# Nanobody mutations against thioredoxin

Target, thioredoxin: MVHKVAKKAEFDSILKSHERVAVDFTATWCGPCKMIGPKFEKLAEKYSSIKFIKVDVDENSETSEAHGISAMPTFKFFKNGLEVDKLVGANEGELDKRLLNLASL

Starting nanobody, numbered sequentially rather than by an antibody scheme: QVQLVETGGGLVQPGGSLRLSCAASGFTFGKTQSGWARQVPGKGLEWVSRIHGDGTTNYQDSVKGRFTISRDNAKSTVYLQMNSLKPEDTAVYYCAKWVLIDGVYRLLWGQGTQVTVSS

The predicted pose of the binder on its target:
């Protein structure tokens, strides 16, 4: 199960302590987010070198605001604490491609 | 085509009241979160209040007990009743709502309405 990060301090710590991080920015009322969420969970099993987390934009607004989230679902990909890619929308194929690329950086 | 329009701002004395309205058009209003944010002069944008699809409401601590968010789904309108206004409430107030557009939820913003609290 992908860890839900409730506070910005924890989010920032994860970016510092993990080489590769994939983030699902989501909300409980977002239908497309609910559809893609299980696929993100399954992909977490495939890419063991990547830390998978999720942020609920209502519960952790400080993090979502700091990262400029204005569309959902939004996936962001980090290497050594820096954003290297972003995907907006519930597209499993594009999500898998971005994760494969992140794993190879 | 898709828009939010705020009305009801103006100049009011400390202790006074205003009611802001946010009319939605061009999309299905739905049960997504709506809210009010404000731009205080010299500061960044900050959330004031939110109303969720199930009717649950949230408020910034500084406005609790003074401000009330509500909605009328039949009129596709969100309201902010602002009572006991203080000079620090002076800001441009923006309505915001998550709206489904082409399979993606996007945060839609209105143009804003000025609220000035001054004696």
């Amino acid at each position: 199960m992908v860890h839900k990060v409730a506070k910005k301090a924890e989010f920032d710590s994860i970016l510092k302590s993990h080489e590769r991080v994939a983030v699902d920015f989501t909300a409980t009322w977002c239908g497309p987010c609910k559809m893609i969420g299980p696929k993100f969970e399954k992909l977490a099993e495939k890419y063991s070198s990547i830390k998978f987390i999720k942020v609920d934009v209502d519960e952790n607004s400080e993090t979502s605001e700091a990262h400029g989230i204005s569309a959902m679902p939004t996936f962001k990909f980090f290497k050594n604490g820096l954003e290297v890619d972003k995907l907006v929308g519930a597209n499993e194929g594009e999500l898998d491609k971005r994760l494969l690329n992140l794993a190879s950086l | 085509q898709v828009q939010l329009v705020e009305t009801g701002g103006g100049l009011v004395q400390p202790g006074g009241s205003l009611r802001l309205s946010c009319a939605a058009s061009g999309f299905t209003f739905g049960k997504t979160q709506s809210g009010w944010a404000r731009q205080v002069p010299g500061k960044g944008l900050e959330w004031v209040s939110r109303i969720h699809g199930d009717g649950t409401t949230n408020y910034q601590d500084s406005v609790k007990g003074r401000f009330t968010i509500s909605r009328d789904n039949a009129k596709s309108t969100v309201y902010l009743q602002m009572n006991s206004l203080k000079p620090e409430d002076t800001a441009v107030y923006y309505c915001a709502k998550w709206v489904l557009i082409d399979g993606v939820y996007r945060l839609l913003w209105g143009q804003g309405t000025q609220v000035t609290v001054s004696s």

All structures and effects on binding described here are computed predictions, not laboratory measurements.

## Round 1: L107I

In the binder's CDR3 loop, Leu107 rests against target Ser70, and their backbones share a hydrogen bond. What happens when it becomes its isomer, isoleucine?

Result: Predicted binding is about the same, and the starting design remains the running best. The variant has no reliable pose, so its contacts cannot explain the tie.

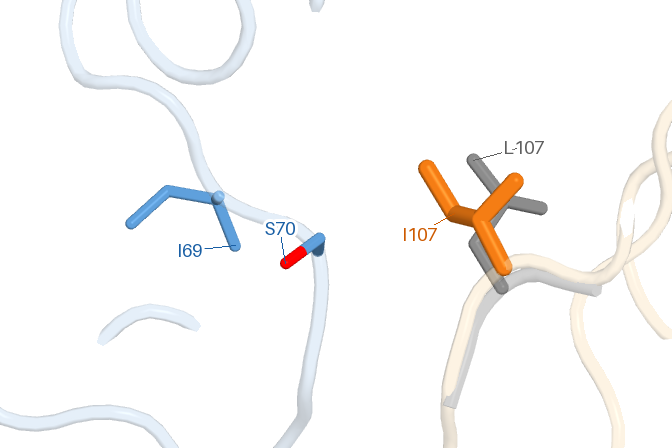
L107I beside target Ile69 and Ser70, with the old side chain gray, the new one orange and target residues blue. Dashes in these pictures mark polar contacts in a single prediction; only those that persist from model to model count as bonds in the text.

## Round 2: W98S + Y105P

In CDR3, Trp98 lies against target Trp29, Ser70, Ala71 and Met72. Binder Tyr105 meets target Trp29, Cys30 and Pro32 and pairs backbones with Met72. How do serine and proline fare in their places?

Result: The pair brings a predicted loss, with no dependable pose. Both aromatic side chains are gone, and proline cannot donate a backbone hydrogen bond, so either mutation could be responsible.

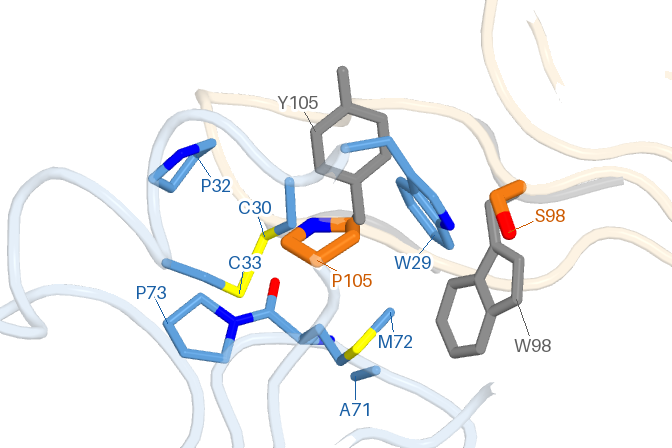
W98S + Y105P laid onto the earlier pose, near target Trp29, Cys30, Pro32 and Met72.

## Round 3: V104F + R106E

CDR3's Val104 grazes target Ala71, Met72, Val88 and Gly89, while binder Arg106 brushes target Ser70 and Ala71. What follows from enlarging the first and reversing the charge of the second?

Result: A loss is predicted, and the binder's placement is uncertain. The ring may be too bulky or the negative charge unwelcome, but this round cannot separate the two.

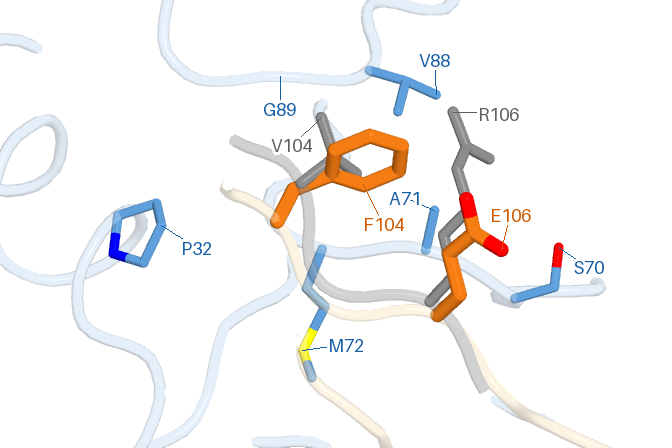
V104F + R106E near target Ser70, Ala71, Met72, Val88 and Gly89.

## Round 4: V104E

Binder Val104 now changes alone. How does glutamate suit its spot at the edge of target Ala71, Met72, Val88 and Gly89?

Result: Glutamate gives a predicted loss and no trustworthy pose. This patch is largely nonpolar, so it probably offers little to repay a charged group for shedding its water.

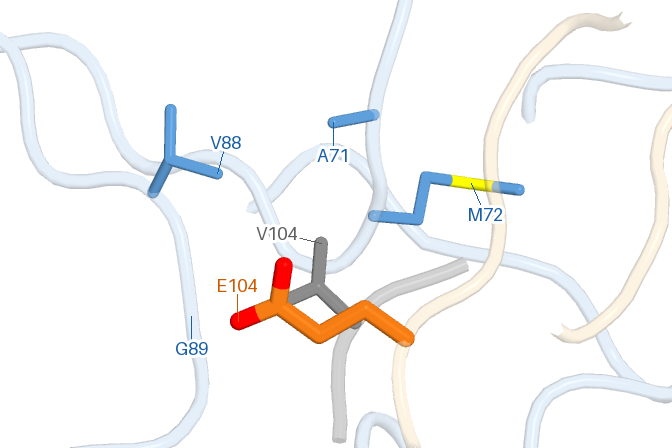
V104E beside target Ala71, Met72, Val88 and Gly89.

## Round 5: G53A

Gly53, in the binder's CDR2, has no steady contact with the target. What does adding a methyl group do?

Result: The prediction is essentially unchanged, so the starting design stays the running best. Ala53 touches target Trp29, but that contact brings no evident benefit.

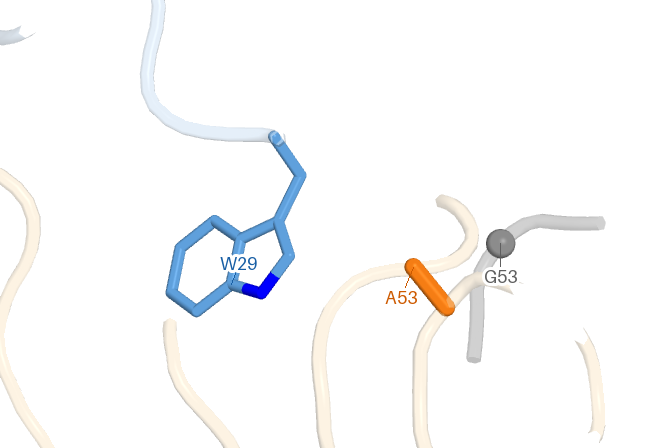
G53A beside target Trp29.

## Round 6: W98F

Binder Trp98 sits among target Trp29, Ser70, Ala71 and Met72. How does the smaller aromatic side chain of phenylalanine compare?

Result: This is a predicted gain, and the variant becomes the running best. Phe98 keeps the same partners, and the backbone of binder Gly53 gains a hydrogen bond to target Asp58. The smaller ring may let the binder settle more comfortably while still covering this hydrophobic surface.

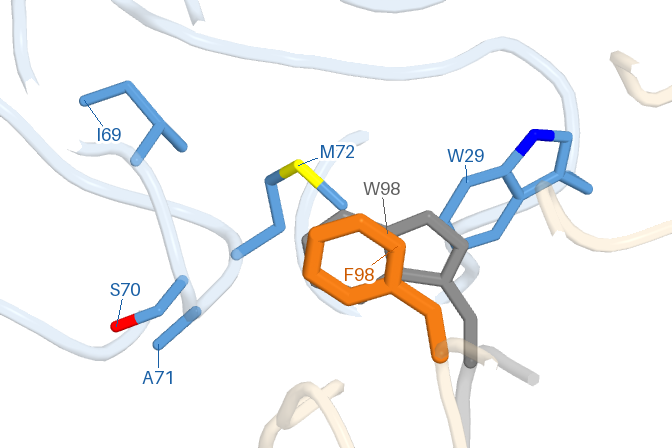
W98F among target Trp29, Ile69, Ser70, Ala71 and Met72.

## Round 7: V104I

Binder Val104 only just reaches target Ala71, Met72, Val88 and Gly89. With Phe98 in place, what comes of isoleucine, one carbon larger?

Result: The mutation yields a predicted gain and joins W98F in the running best. Ile104 nestles against target Val88 and Gly89, while binder Arg50 stops packing against target Glu65 but keeps their salt bridge. The extra nonpolar reach probably turns a glancing contact into a useful one.

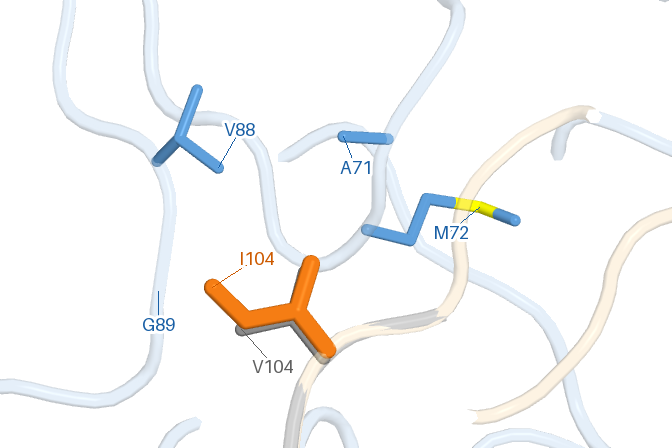
V104I beside target Ala71, Met72, Val88 and Gly89.

## Round 8: G103S + L107G

In CDR3, Gly103 skims target Pro32, and Leu107 holds target Ser70 through packing and a backbone hydrogen bond. What if the first acquires a side chain and the second gives one up?

Result: The predicted loss is large, and no clear pose emerges. Removing leucine sacrifices nonpolar surface, and moving a glycine may reshape the loop, though neither mutation is tested alone.

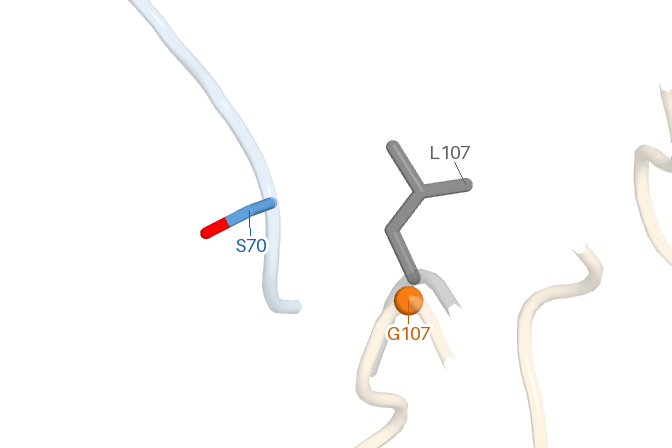
L107G beside target Ser70.

## Round 9: G53W

In the running best, Gly53 hydrogen-bonds through its backbone to target Asp58. How does the design respond to tryptophan here?

Result: It shows a predicted loss. Trp53 hydrogen-bonds to target Thr28 and leans on Trp29 and Asp58. Binder Arg50 regains packing on target Glu65, and binder His52 trades its bond to the target Asp58 backbone for another to the same residue. Binder Gln33, however, loses its bond to the target Val57 backbone. Since alanine was tolerated, the likely problem is bulk that disturbs the neighbours.

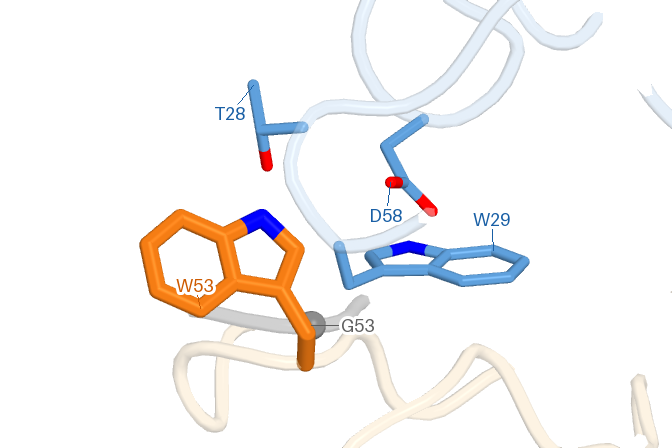
G53W beside target Thr28, Trp29 and Asp58.

## Round 10: F98V

Binder Phe98 covers target Trp29, Ser70, Ala71 and Met72. What is the effect of shrinking it further, to valine?

Result: A large predicted loss follows, without a reliable pose. Valine is probably too short to span this surface. With tryptophan also behind phenylalanine, the site appears to suit a medium-sized ring.

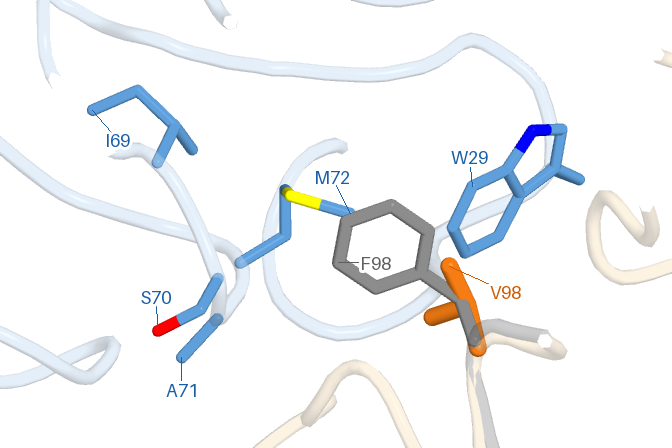
F98V among target Trp29, Ile69, Ser70, Ala71 and Met72.

## Round 11: N58Q + L107Y

Asn58 in the binder's CDR2 lightly contacts target Ser61, and binder Leu107 lies along target Ser70. What happens when both grow?

Result: Together they give a predicted loss. Gln58 hydrogen-bonds to target Ser61, Tyr107 keeps leucine's contacts, and binder Leu100 now meets target Pro32. Binder Gln33 again loses its bond to the target Val57 backbone, which may outweigh the additions, but the cost cannot be assigned to either mutation.

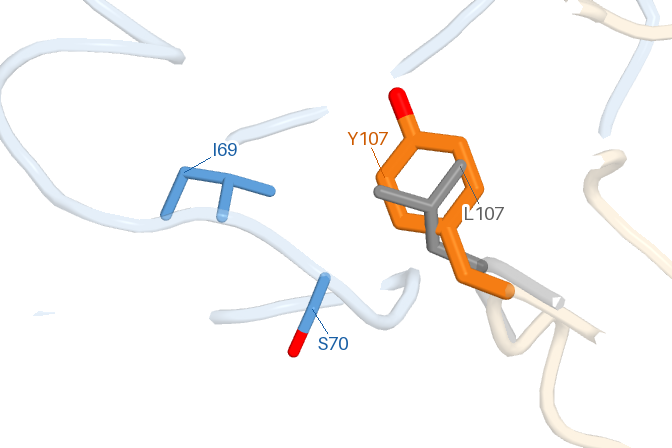
L107Y beside target Ile69 and Ser70.

## Round 12: R50S + F98L

CDR2's Arg50 forms a salt bridge with target Glu65, while binder Phe98 contacts target Trp29 and Ser70 through Met72. How do serine and leucine perform instead?

Result: The variant suffers a large predicted loss and cannot be placed with confidence. Serine cannot form a salt bridge and leucine lacks a flat aromatic face, so both may contribute.

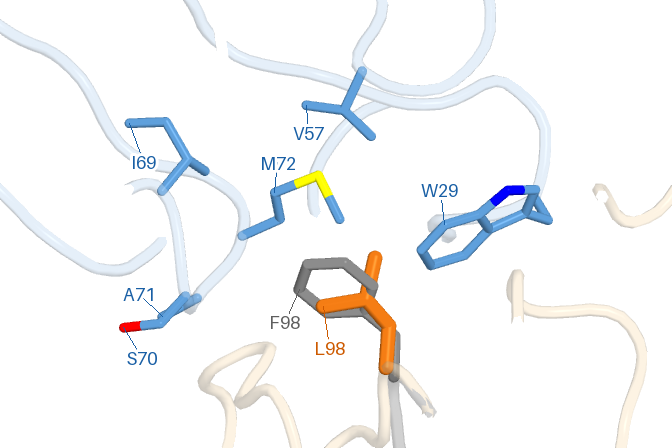
F98L laid onto the earlier pose, near target Trp29, Ser70, Ala71 and Met72.

## Round 13: Q33H

Gln33, in CDR1, hydrogen-bonds to target Asp58 and to the backbone of target Val57. What does histidine, also polar, do here?

Result: Histidine causes a large predicted loss and leaves the pose unresolved. Its rigid ring probably cannot position hydrogen-bonding atoms where glutamine's flexible side chain puts its amide.

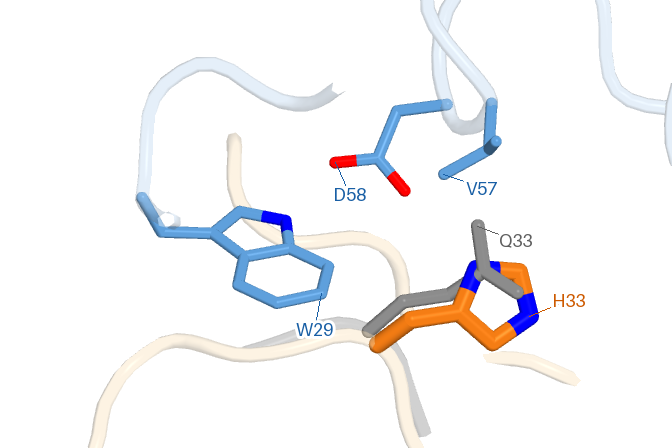
Q33H beside target Trp29, Val57 and Asp58.

## Round 14: L107H

Binder Leu107 presses on target Ser70 and bonds to its backbone. How does histidine fare at this position?

Result: The outcome is a large predicted loss. His107 keeps both interactions, so local contacts do not explain it. Over in CDR2, His52 and Gly53 lose hydrogen bonds to target Asp58. A polar ring may shift the binder unfavorably, whereas aliphatic isoleucine carried no evident cost.

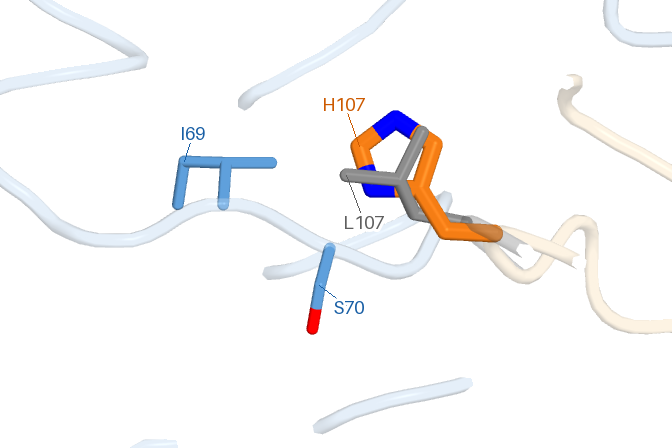
L107H beside target Ile69 and Ser70.

## Round 15: Y105W

Binder Tyr105 fits against target Trp29, Cys30 and Pro32, with a backbone hydrogen bond to Met72. What does a larger aromatic residue bring?

Result: Tryptophan produces a large predicted loss, with no convincing pose. Its double ring may not fit this space while the backbone stays paired with target Met72.

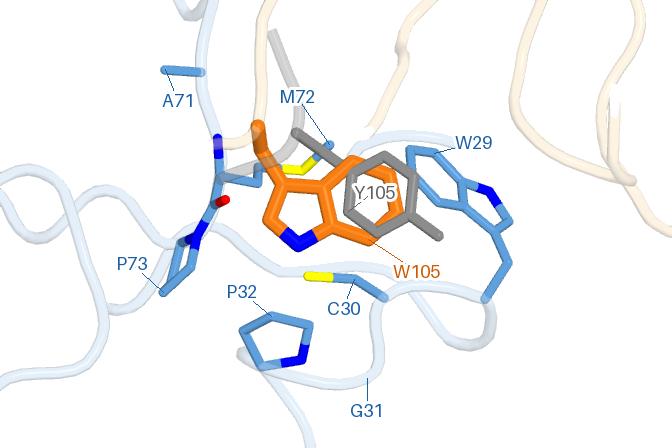
Y105W laid onto the earlier pose, near target Trp29, Cys30, Pro32 and Met72.

## Round 16: H52G + D54S

In CDR2, His52 rests on target Asp58 and bonds to its backbone, while Asp54 has no lasting target contact. What happens with glycine and serine in their places?

Result: The pair gives a predicted gain, and both mutations enter the running best. Gly52 only grazes target Asp58, Ser54 has no steady contact, and binder Arg50 packs against target Glu65 again. Less crowding or less negative charge near this acidic surface could help, but neither mutation can be credited alone.

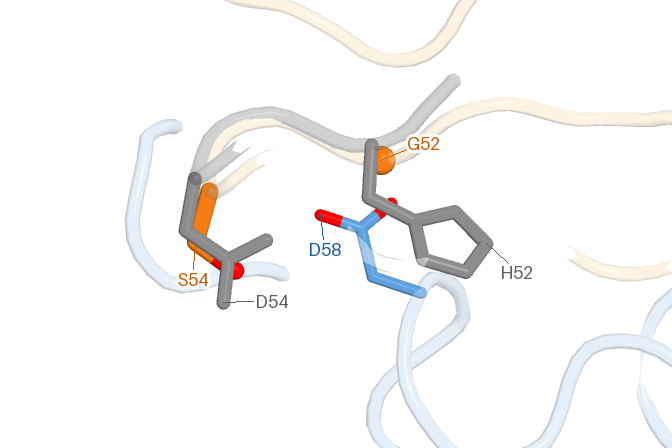
H52G + D54S near target Asp58.

## Round 17: R50Y + G52H

Binder Arg50 both packs and forms a salt bridge with target Glu65, and binder Gly52 scarcely reaches target Asp58. What follows from tyrosine at 50 and the return of histidine at 52?

Result: A large loss is predicted, and the pose is uncertain. Earlier running bests accommodated His52, so the missing positive charge at 50 is the likelier cause, although it is not isolated here.

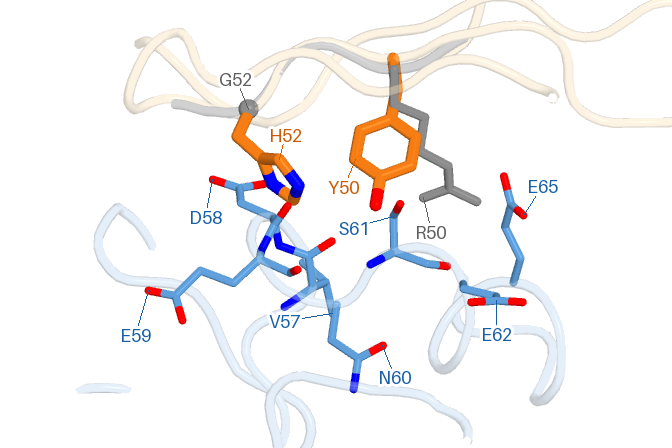
R50Y + G52H laid onto the earlier pose, near target Asp58, Ser61 and Glu65.

## The overall best: H52G + D54S + W98F + V104I

The design from round 16 is the best of the series. It shows a large predicted gain over the start, and its interface is modelled with moderate confidence.

Final nanobody: QVQLVETGGGLVQPGGSLRLSCAASGFTFGKTQSGWARQVPGKGLEWVSRIGGSGTTNYQDSVKGRFTISRDNAKSTVYLQMNSLKPEDTAVYYCAKFVLIDGIYRLLWGQGTQVTVSS

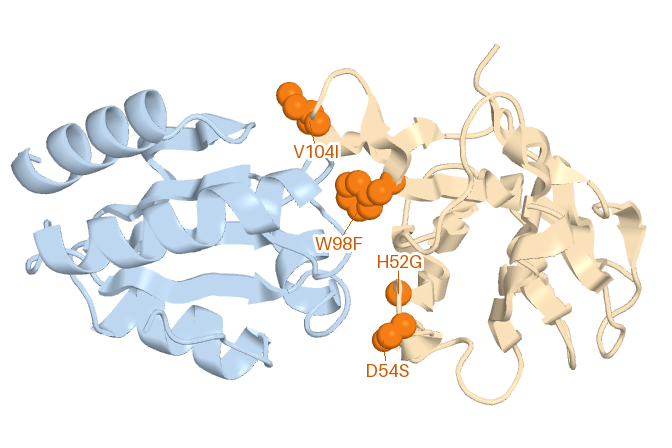
The whole final complex, with the target pale blue, the binder pale orange and the side chains that differ from the start as orange spheres.

## What this target wants from a binder

The predictions favor closely sized hydrophobic side chains in CDR3. Phenylalanine at 98 suits target Trp29 and Ser70 through Met72, tyrosine at 105 fits beside target Trp29, Cys30 and Pro32, and isoleucine at 104 reaches target Val88 and Gly89. Position 107 does best with leucine or a similar aliphatic residue. The backbones at 105 and 107 pair with target Met72 and Ser70, respectively.

Facing the target's acidic side, the predictions favor glutamine at 33 for target Val57 and Asp58, and probably arginine at 50 for target Glu65. Small residues at 52 to 54 work as a group, with Gly53 bonding to target Asp58. In the final model, binder Thr32, Trp47 and Asn58 also meet target Trp29, Glu65 and Ser61, respectively, though none is varied alone.

The predictions argue against valine at 98, glutamate at 104, tryptophan at 53 or 105, and histidine at 33 or 107. They also suggest that extra contacts are a poor trade when they disturb existing hydrogen bonds to target Val57 and Asp58.